# Side-chain swaps at a nanobody's interface with a YlbF family regulator

The target is a YlbF family regulator from a Clostridiales bacterium.

Target sequence: MEIMQAAEQLGRAIKESELYRRFESAKSAYENDQTLMGYLGEYQADKKTLERAGQMEEVDTHLVDTLNERIDELYKLVTENPVYIEYVGAQEAVNRLMEEVNIKITHTITGRMPCSHGCADCASCHHEHE

Starting nanobody, numbered sequentially along the chain: QVQLQESGGGLVQAGGSLRVSCAASGRTDVIYVSAWFRQAPGKEREFLAAMNILGRTKYGDSVRGRFTISRDYAKNSVDLQLDGLRPEDTAVYYCAASPGLVVSGFSSEYDYWGQGTQVTVSS

This is the structural model for those sequences.
Amino acid sequence: MEIMQAAEQLGRAIKESELYRRFESAKSAYENDQTLMGYLGEYQADKKTLERAGQMEEVDTHLVDTLNERIDELYKLVTENPVYIEYVGAQEAVNRLMEEVNIKITHTITGRMPCSHGCADCASCHHEHE
Amino acid sequence: QVQLQESGGGLVQAGGSLRVSCAASGRTDVIYVSAWFRQAPGKEREFLAAMNILGRTKYGDSVRGRFTISRDYAKNSVDLQLDGLRPEDTAVYYCAASPGLVVSGFSSEYDYWGQGTQVTVSS
């Protein structure tokens, strides 16, 4: 099997996986959630207003405090939103799958497993050579 | 509908610093994640950093600790501070953006791309 043909088959397997389908579903839910989109739009606008207010020679501290309170509230509304949580979680699952794929490929090529902190922290480095 | 323009590239000596900026225009209200990539001649495009509007970041392994991504909400720009530059950092630096919130190192996740700015690091 040629290298590029194998890579294409791997890509199809990933795309058809349950983990990747979960991510696609979560991404679609995110894109269509008008409440979440509203919070994100307001968050961005308030951050912009806050930065502009801080650049003025006379800083309106009441405006700054009000904006900071609303920005904090919007951050919580977004990060506690179930659609946001599922979207981030699904992405993390795909990221872990991609890491596992990389580990498998590296192990097949070299007989070794990647070490996250170096060989001193990874006893399997010596085992894989045998 | 969304246009990205990089600036701040140029010639710098090894060990020096540059700041590259990505300005967005058009429908910028739908851009929630921005990223920087680079491509040297004869090499594949390489992920450098990404940041979403909530402040979440991701860095490429080769540049961790040397490059810093930041967002200027007032200017609607995303900047990359390049410190400790080496001749190997010579490349065209590209800005990318997406309406998603997920910071990703995969170029296929980004819908909009700038034309690039040349960074050249002399020895």

The structures and binding effects described here may be plausible, but all are computed and none is measured.

## CDR contacts along the target's helices

The first mutant is I53L/L54M/V102T, and its predicted binding is weaker than that of the starting design, which remains the template. In CDR2, Leu53 adds target Tyr43 to the old contacts with Leu40 and Gln44, while Met54 trades target Tyr84 for Val78. In CDR3, Thr102 hydrogen-bonds to target Gln91 but gives up Tyr87. The nanobody also settles differently, and its Leu101 leaves target Leu40, so lost nonpolar contact may outweigh the new bonds.

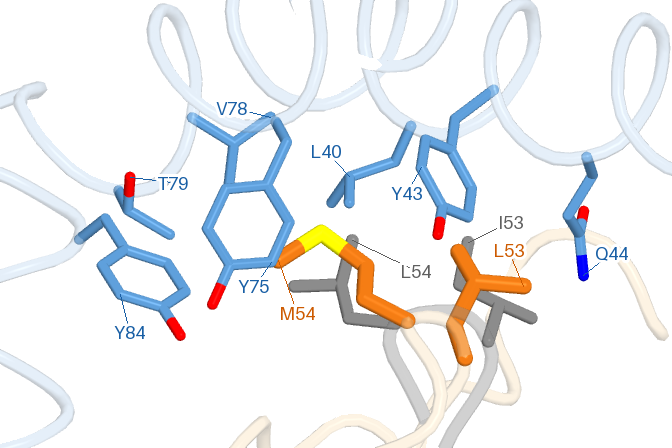
L54M and I53L near target Leu40, Tyr43 and Tyr75, with old side chains in gray, new ones in orange and target residues in blue. In every panel, a dashed line is a polar contact in that particular model; the description keeps to bonds found in a majority of the models.

Y32H/E109Y leaves predicted binding about the same, and the template stays. In CDR1, His32 keeps the tyrosine's contact with target Leu40, reaches Met37 and hydrogen-bonds to Tyr30. In CDR3, Tyr109 rests against target Phe23, replacing a salt bridge to Lys27. Binder Leu54 loses target Tyr84, and the gains and losses may simply cancel.

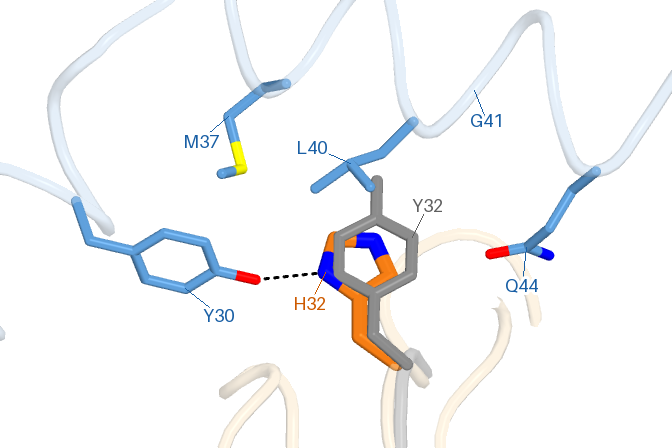
Y32H beside target Tyr30, Met37 and Leu40.

At the same positions, Y32R/E109F is predicted to boost binding and becomes the template. Arg32 lies against target Leu40 as the tyrosine did, which its long aliphatic stem allows. Phe109 gives up the salt bridge to target Lys27 and meets Gln91. Exposed salt bridges often contribute little, so covering surface with a ring could be a good trade, but neither swap is tested alone.

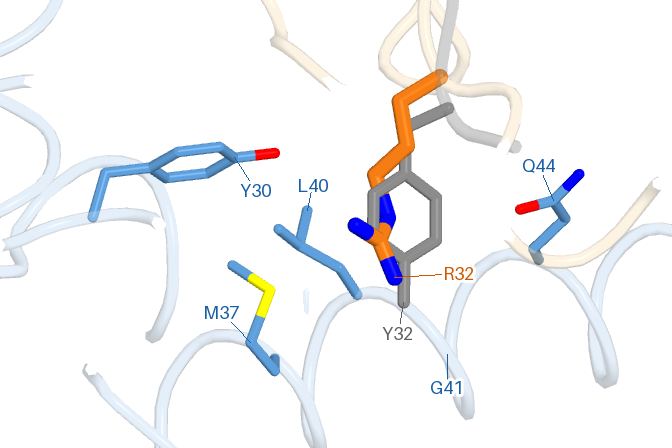
Y32R with target Tyr30, Leu40 and Gln44.

## CDR3 and its neighbouring loops

For G100R/V103Y, the predicted effect is strongly negative. In the template, Gly100 only grazes target Tyr30 and Tyr87, and Val103 grazes Asn95. The mutant cannot be placed reliably on the target, so its contacts are unknown. Light contact need not mean spare room: CDR3 may depend on glycine's small size or backbone freedom.

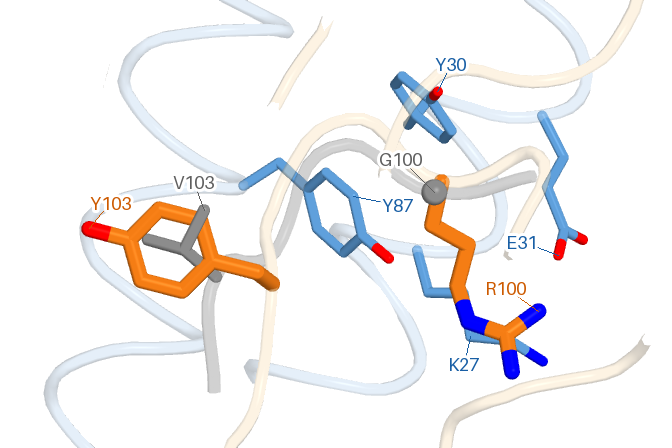
G100R and V103Y, with target Lys27, Tyr30, Glu31 and Tyr87.

L54I/F109R is predicted to diminish binding sharply, and it too yields no trustworthy complex. Leu54 had nestled among target Tyr43, Tyr75 and Tyr84, and Phe109 against Gln91. Isoleucine branches closer to the backbone and may fit those rings poorly, while arginine puts a positive charge where the earlier glutamate paired with target Lys27. Either could be responsible.

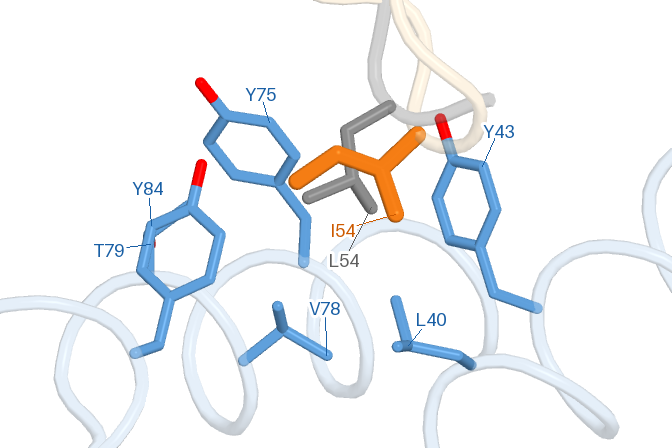
L54I among target Tyr43, Tyr75 and Tyr84.

With D29Y/I31F/S104N, predicted binding is essentially unchanged, so the swaps are not kept. In CDR1, Tyr29 loses the aspartate's faint contact with target Gln44, and Phe31 skims that residue just as isoleucine did. Asn104 turns a marginal contact with target Asn95 into a hydrogen bond, and binder Phe106 also meets Asn95. An exposed hydrogen bond competes with water, which may be why it brings no clear gain.

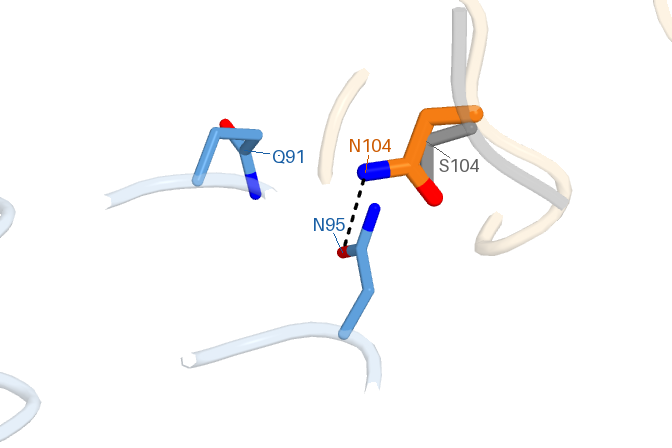
S104N next to target Gln91 and Asn95.

## The target surface from Tyr30 to Tyr75

Predicted binding is weaker for R32L/I53V. Leu32 only brushes target Tyr30, Leu40 and Gln44, whereas arginine sat firmly against Leu40. Val53 keeps target Gln44 but also lets go of Leu40. Both side chains are shorter than those they replace, suggesting that reach matters here as well as hydrophobicity.

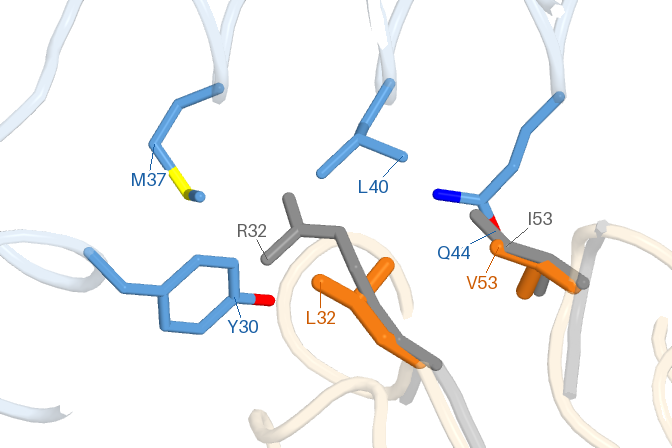
R32L and I53V facing target Tyr30, Leu40 and Gln44.

R32E/G100E has a large negative predicted effect. Glu32 leaves target Leu40 to hydrogen-bond with Tyr30, and Glu100 forms a salt bridge with target Lys27 and a hydrogen bond with Gln91. CDR3 rearranges, however. Binder Pro99 loses its backbone bond to target Tyr30, binder Leu101 slides from target Leu40 toward Tyr87 and Val88, and binder Val102 gains a backbone bond to target Gln91. The new polar pairs apparently cannot repay a displaced loop and the cost of stripping water from carboxylates.

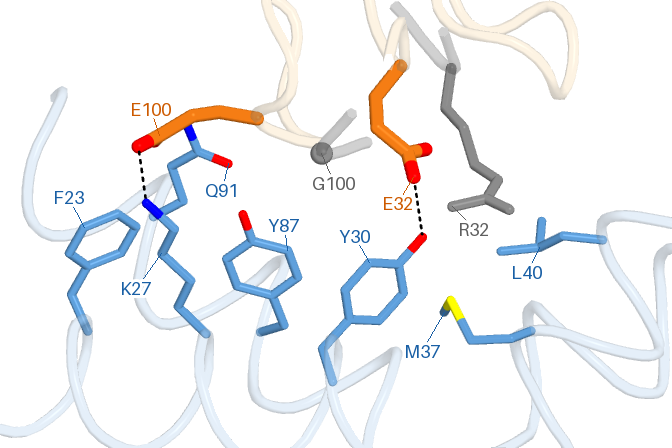
G100E and R32E with target Lys27, Tyr30, Leu40 and Gln91.

The mutant L54F/S104T shows stronger predicted binding and takes over as the template. Phe54 keeps leucine's contacts with target Tyr43 and Tyr75 and reaches Val78 in place of Tyr84. Thr104 stays peripheral, just brushing target Gln91 and Asn95. Binder Ile53 moves from target Leu40 to Tyr43, while binder Phe106 and Phe109 gain target Asn95 and Met98, respectively. A ring among tyrosines is an appealing explanation, though the threonine may contribute.

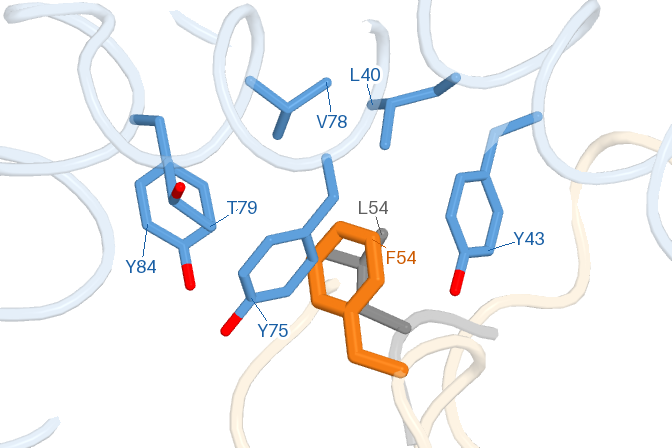
L54F among target Tyr43, Tyr75, Val78 and Tyr84.

T28I/L101Q is predicted to diminish binding. Position 28 in CDR1 hardly meets target Gln44 with either side chain. Gln101 retains target Tyr30 and Tyr84 but loses leucine's contact with Leu40. The likelier cause is therefore the polar amide, set in a largely hydrophobic hollow.

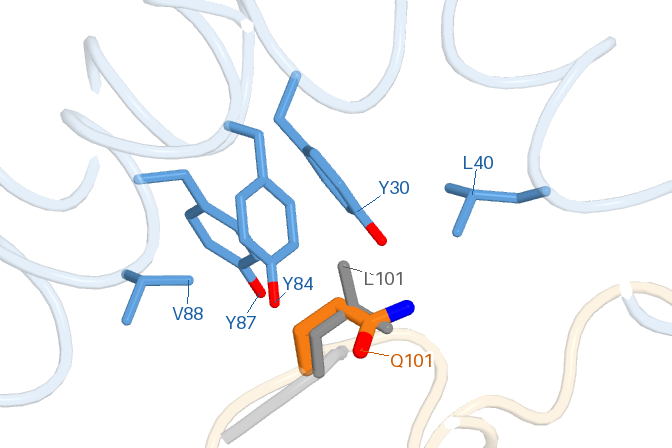
L101Q surrounded by target Tyr30, Leu40 and Tyr84.

For R32F/F54N, predicted binding is much weaker, and no dependable binding arrangement emerges. In the current template, Arg32 hydrogen-bonds to target Tyr30 and Gln44 as well as touching Leu40, and phenylalanine cannot make those bonds. Small, polar Asn54 is unlikely to fill the space between target Tyr43, Tyr75 and Val78. Both losses could matter.

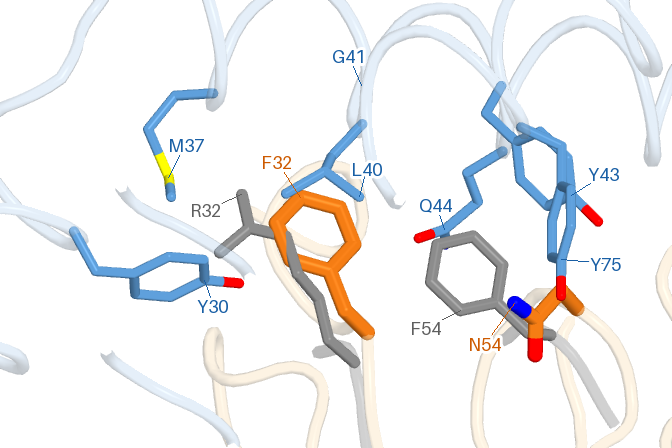
F54N and R32F with target Tyr30, Tyr43, Gln44 and Tyr75.

## CDR3 and the helix bearing target Gln91

The predicted effect of L101Y/F109V is strongly negative. Tyr101 keeps leucine's partners, adds target Val88, and hydrogen-bonds to Tyr30 and, through the backbone, to Gln91. Val109, however, only skims target Asn95, whereas phenylalanine covered Phe23 and Met98. Binder Ile31 and Pro99 lose their backbone bonds to target Gln44 and Tyr30, and binder Ile53 leaves target Tyr43, although Phe54 picks up target Thr79. A bulkier residue may be prying the loops away while a smaller one leaves a gap.

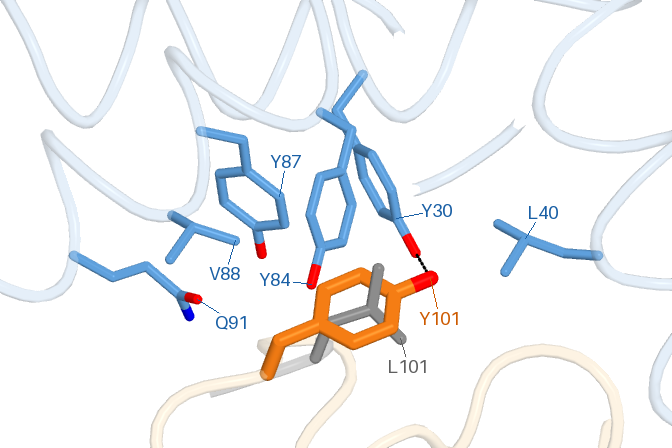
L101Y with target Tyr30, Leu40, Tyr84, Val88 and Gln91.

P99W/V102K also gives far weaker predicted binding. Trp99 preserves the backbone bond to target Tyr30 and adds contact with Glu31. Lys102 keeps valine's contact with target Gln91 but loses Val88, and it forms no salt bridge despite nearby glutamates. Binder Phe106 and Phe109 lose target Glu99 and Met98, respectively, perhaps because the loop has lost proline's rigidity or valine's compact fit.

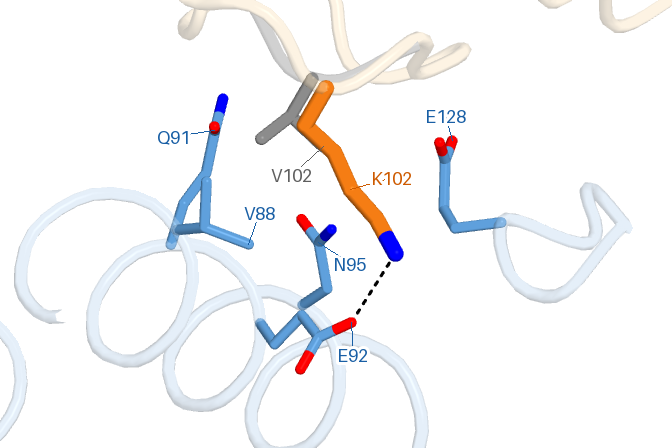
V102K near target Val88, Gln91, Glu92 and Asn95.

D29K/L101F is predicted to diminish binding. Lys29 loses the backbone bond that Asp29 makes to target Gln44 in this template. Phe101 keeps leucine's partners and adds target Tyr87, Val88 and a backbone bond to Gln91. Yet binder Ile53 leaves target Tyr43, and binder Phe109 leaves target Phe23 and Met98. As with tyrosine, a ring at 101 seems to gain locally at its neighbours' expense, though the lysine may share the blame.

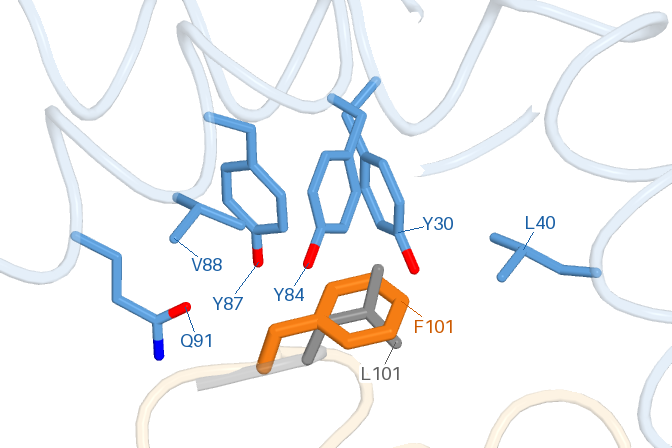
L101F with target Tyr30, Leu40, Tyr84, Tyr87 and Val88.

With I53E/V102Q, predicted binding is much weaker. Glu53 moves from target Tyr43 and Gln44 to Leu40, a poor partner for a charge. Gln102 abandons target Val88 and Gln91 to hydrogen-bond with Asn95. Binder Phe54 and Leu101 find extra nonpolar contacts, but binder Ile31 and Arg32 lose their bonds to target Gln44, and binder Pro99 loses its bond to target Tyr30. Replacing these branched hydrophobic residues appears to unseat the surrounding hydrogen bonds.

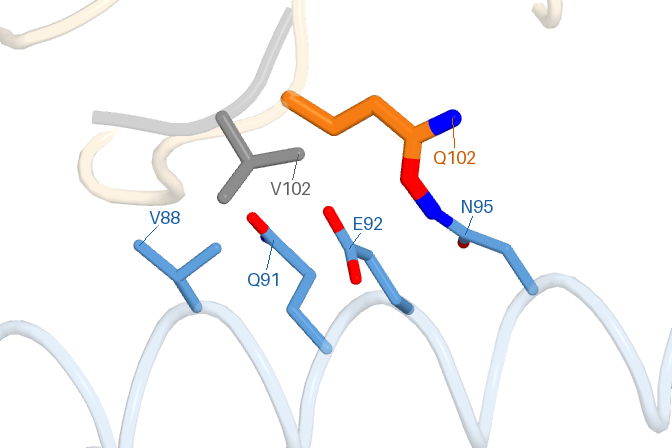
V102Q beside target Val88, Gln91 and Asn95.

V30R/V103P/S107L has a positive predicted effect and becomes the template. None of the new residues, in CDR1 or CDR3, makes lasting contact with the target, and of the old ones only Val103 even brushed it, at Asn95. Binder Tyr73 actually loses target Lys48, and binder Leu101 loses target Leu40. The contacts do not explain the gain. Proline might stiffen CDR3, or arginine might complement the target's net negative charge, but both ideas are conjecture.

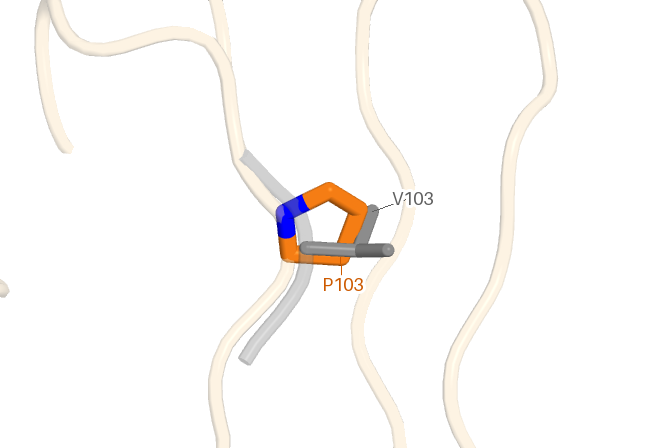
V103P, with no target residue close enough to be drawn.

## What the target wants from a binder

The best design overall carries V30R/Y32R/L54F/V103P/S104T/S107L/E109F. Its predicted binding is far stronger than the starting nanobody's, and its interface is modelled with confidence.

Its sequence: QVQLQESGGGLVQAGGSLRVSCAASGRTDRIRVSAWFRQAPGKEREFLAAMNIFGRTKYGDSVRGRFTISRDYAKNSVDLQLDGLRPEDTAVYYCAASPGLVPTGFLSFYDYWGQGTQVTVSS

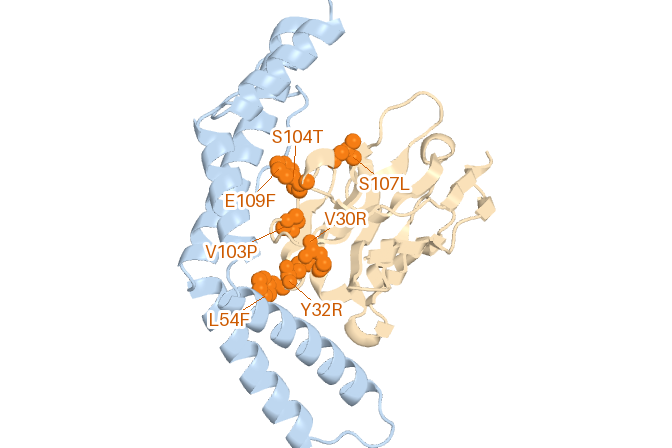
The whole final complex, with the target in pale blue, the binder in pale orange and the side chains that differ from the start as orange spheres.

Every mutant combines swaps, so preferences at single positions are inferences. In CDR1 and CDR2, the predictions favor a long hydrogen-bond donor, Arg32, that spans target Tyr30, Leu40 and Gln44. They also favor Ile53 against target Tyr43 and Gln44, and an aromatic Phe54 among target Tyr43, Tyr75 and Val78.

In CDR3, they favor glycine at 100, a medium-sized aliphatic Leu101 between target Tyr30 and Tyr84, and a compact Val102 against target Val88 and Gln91. Large rings cover the adjoining surface: Phe106 lies over target Asn95, Met98 and Glu99, and Phe109 over target Phe23, Gln91, Val94 and Met98.

Backbone hydrogen bonds from binder Ile31 to target Gln44 and from binder Pro99 to target Tyr30 appear worth preserving. Untested contacts also persist: binder Arg56 pairs with target Glu92, and framework Tyr73 and Ala74 bond through the backbone to target Glu51, despite the like charge of binder Asp72 nearby.

The predictions disfavor polar or charged replacements at binder positions 53, 101 and 102, a small polar residue at 54, larger residues at 100 or 101, and valine or arginine in place of the ring at 109. Above all, they favor side chains that fit without dislodging their neighbours over those that merely add contacts of their own.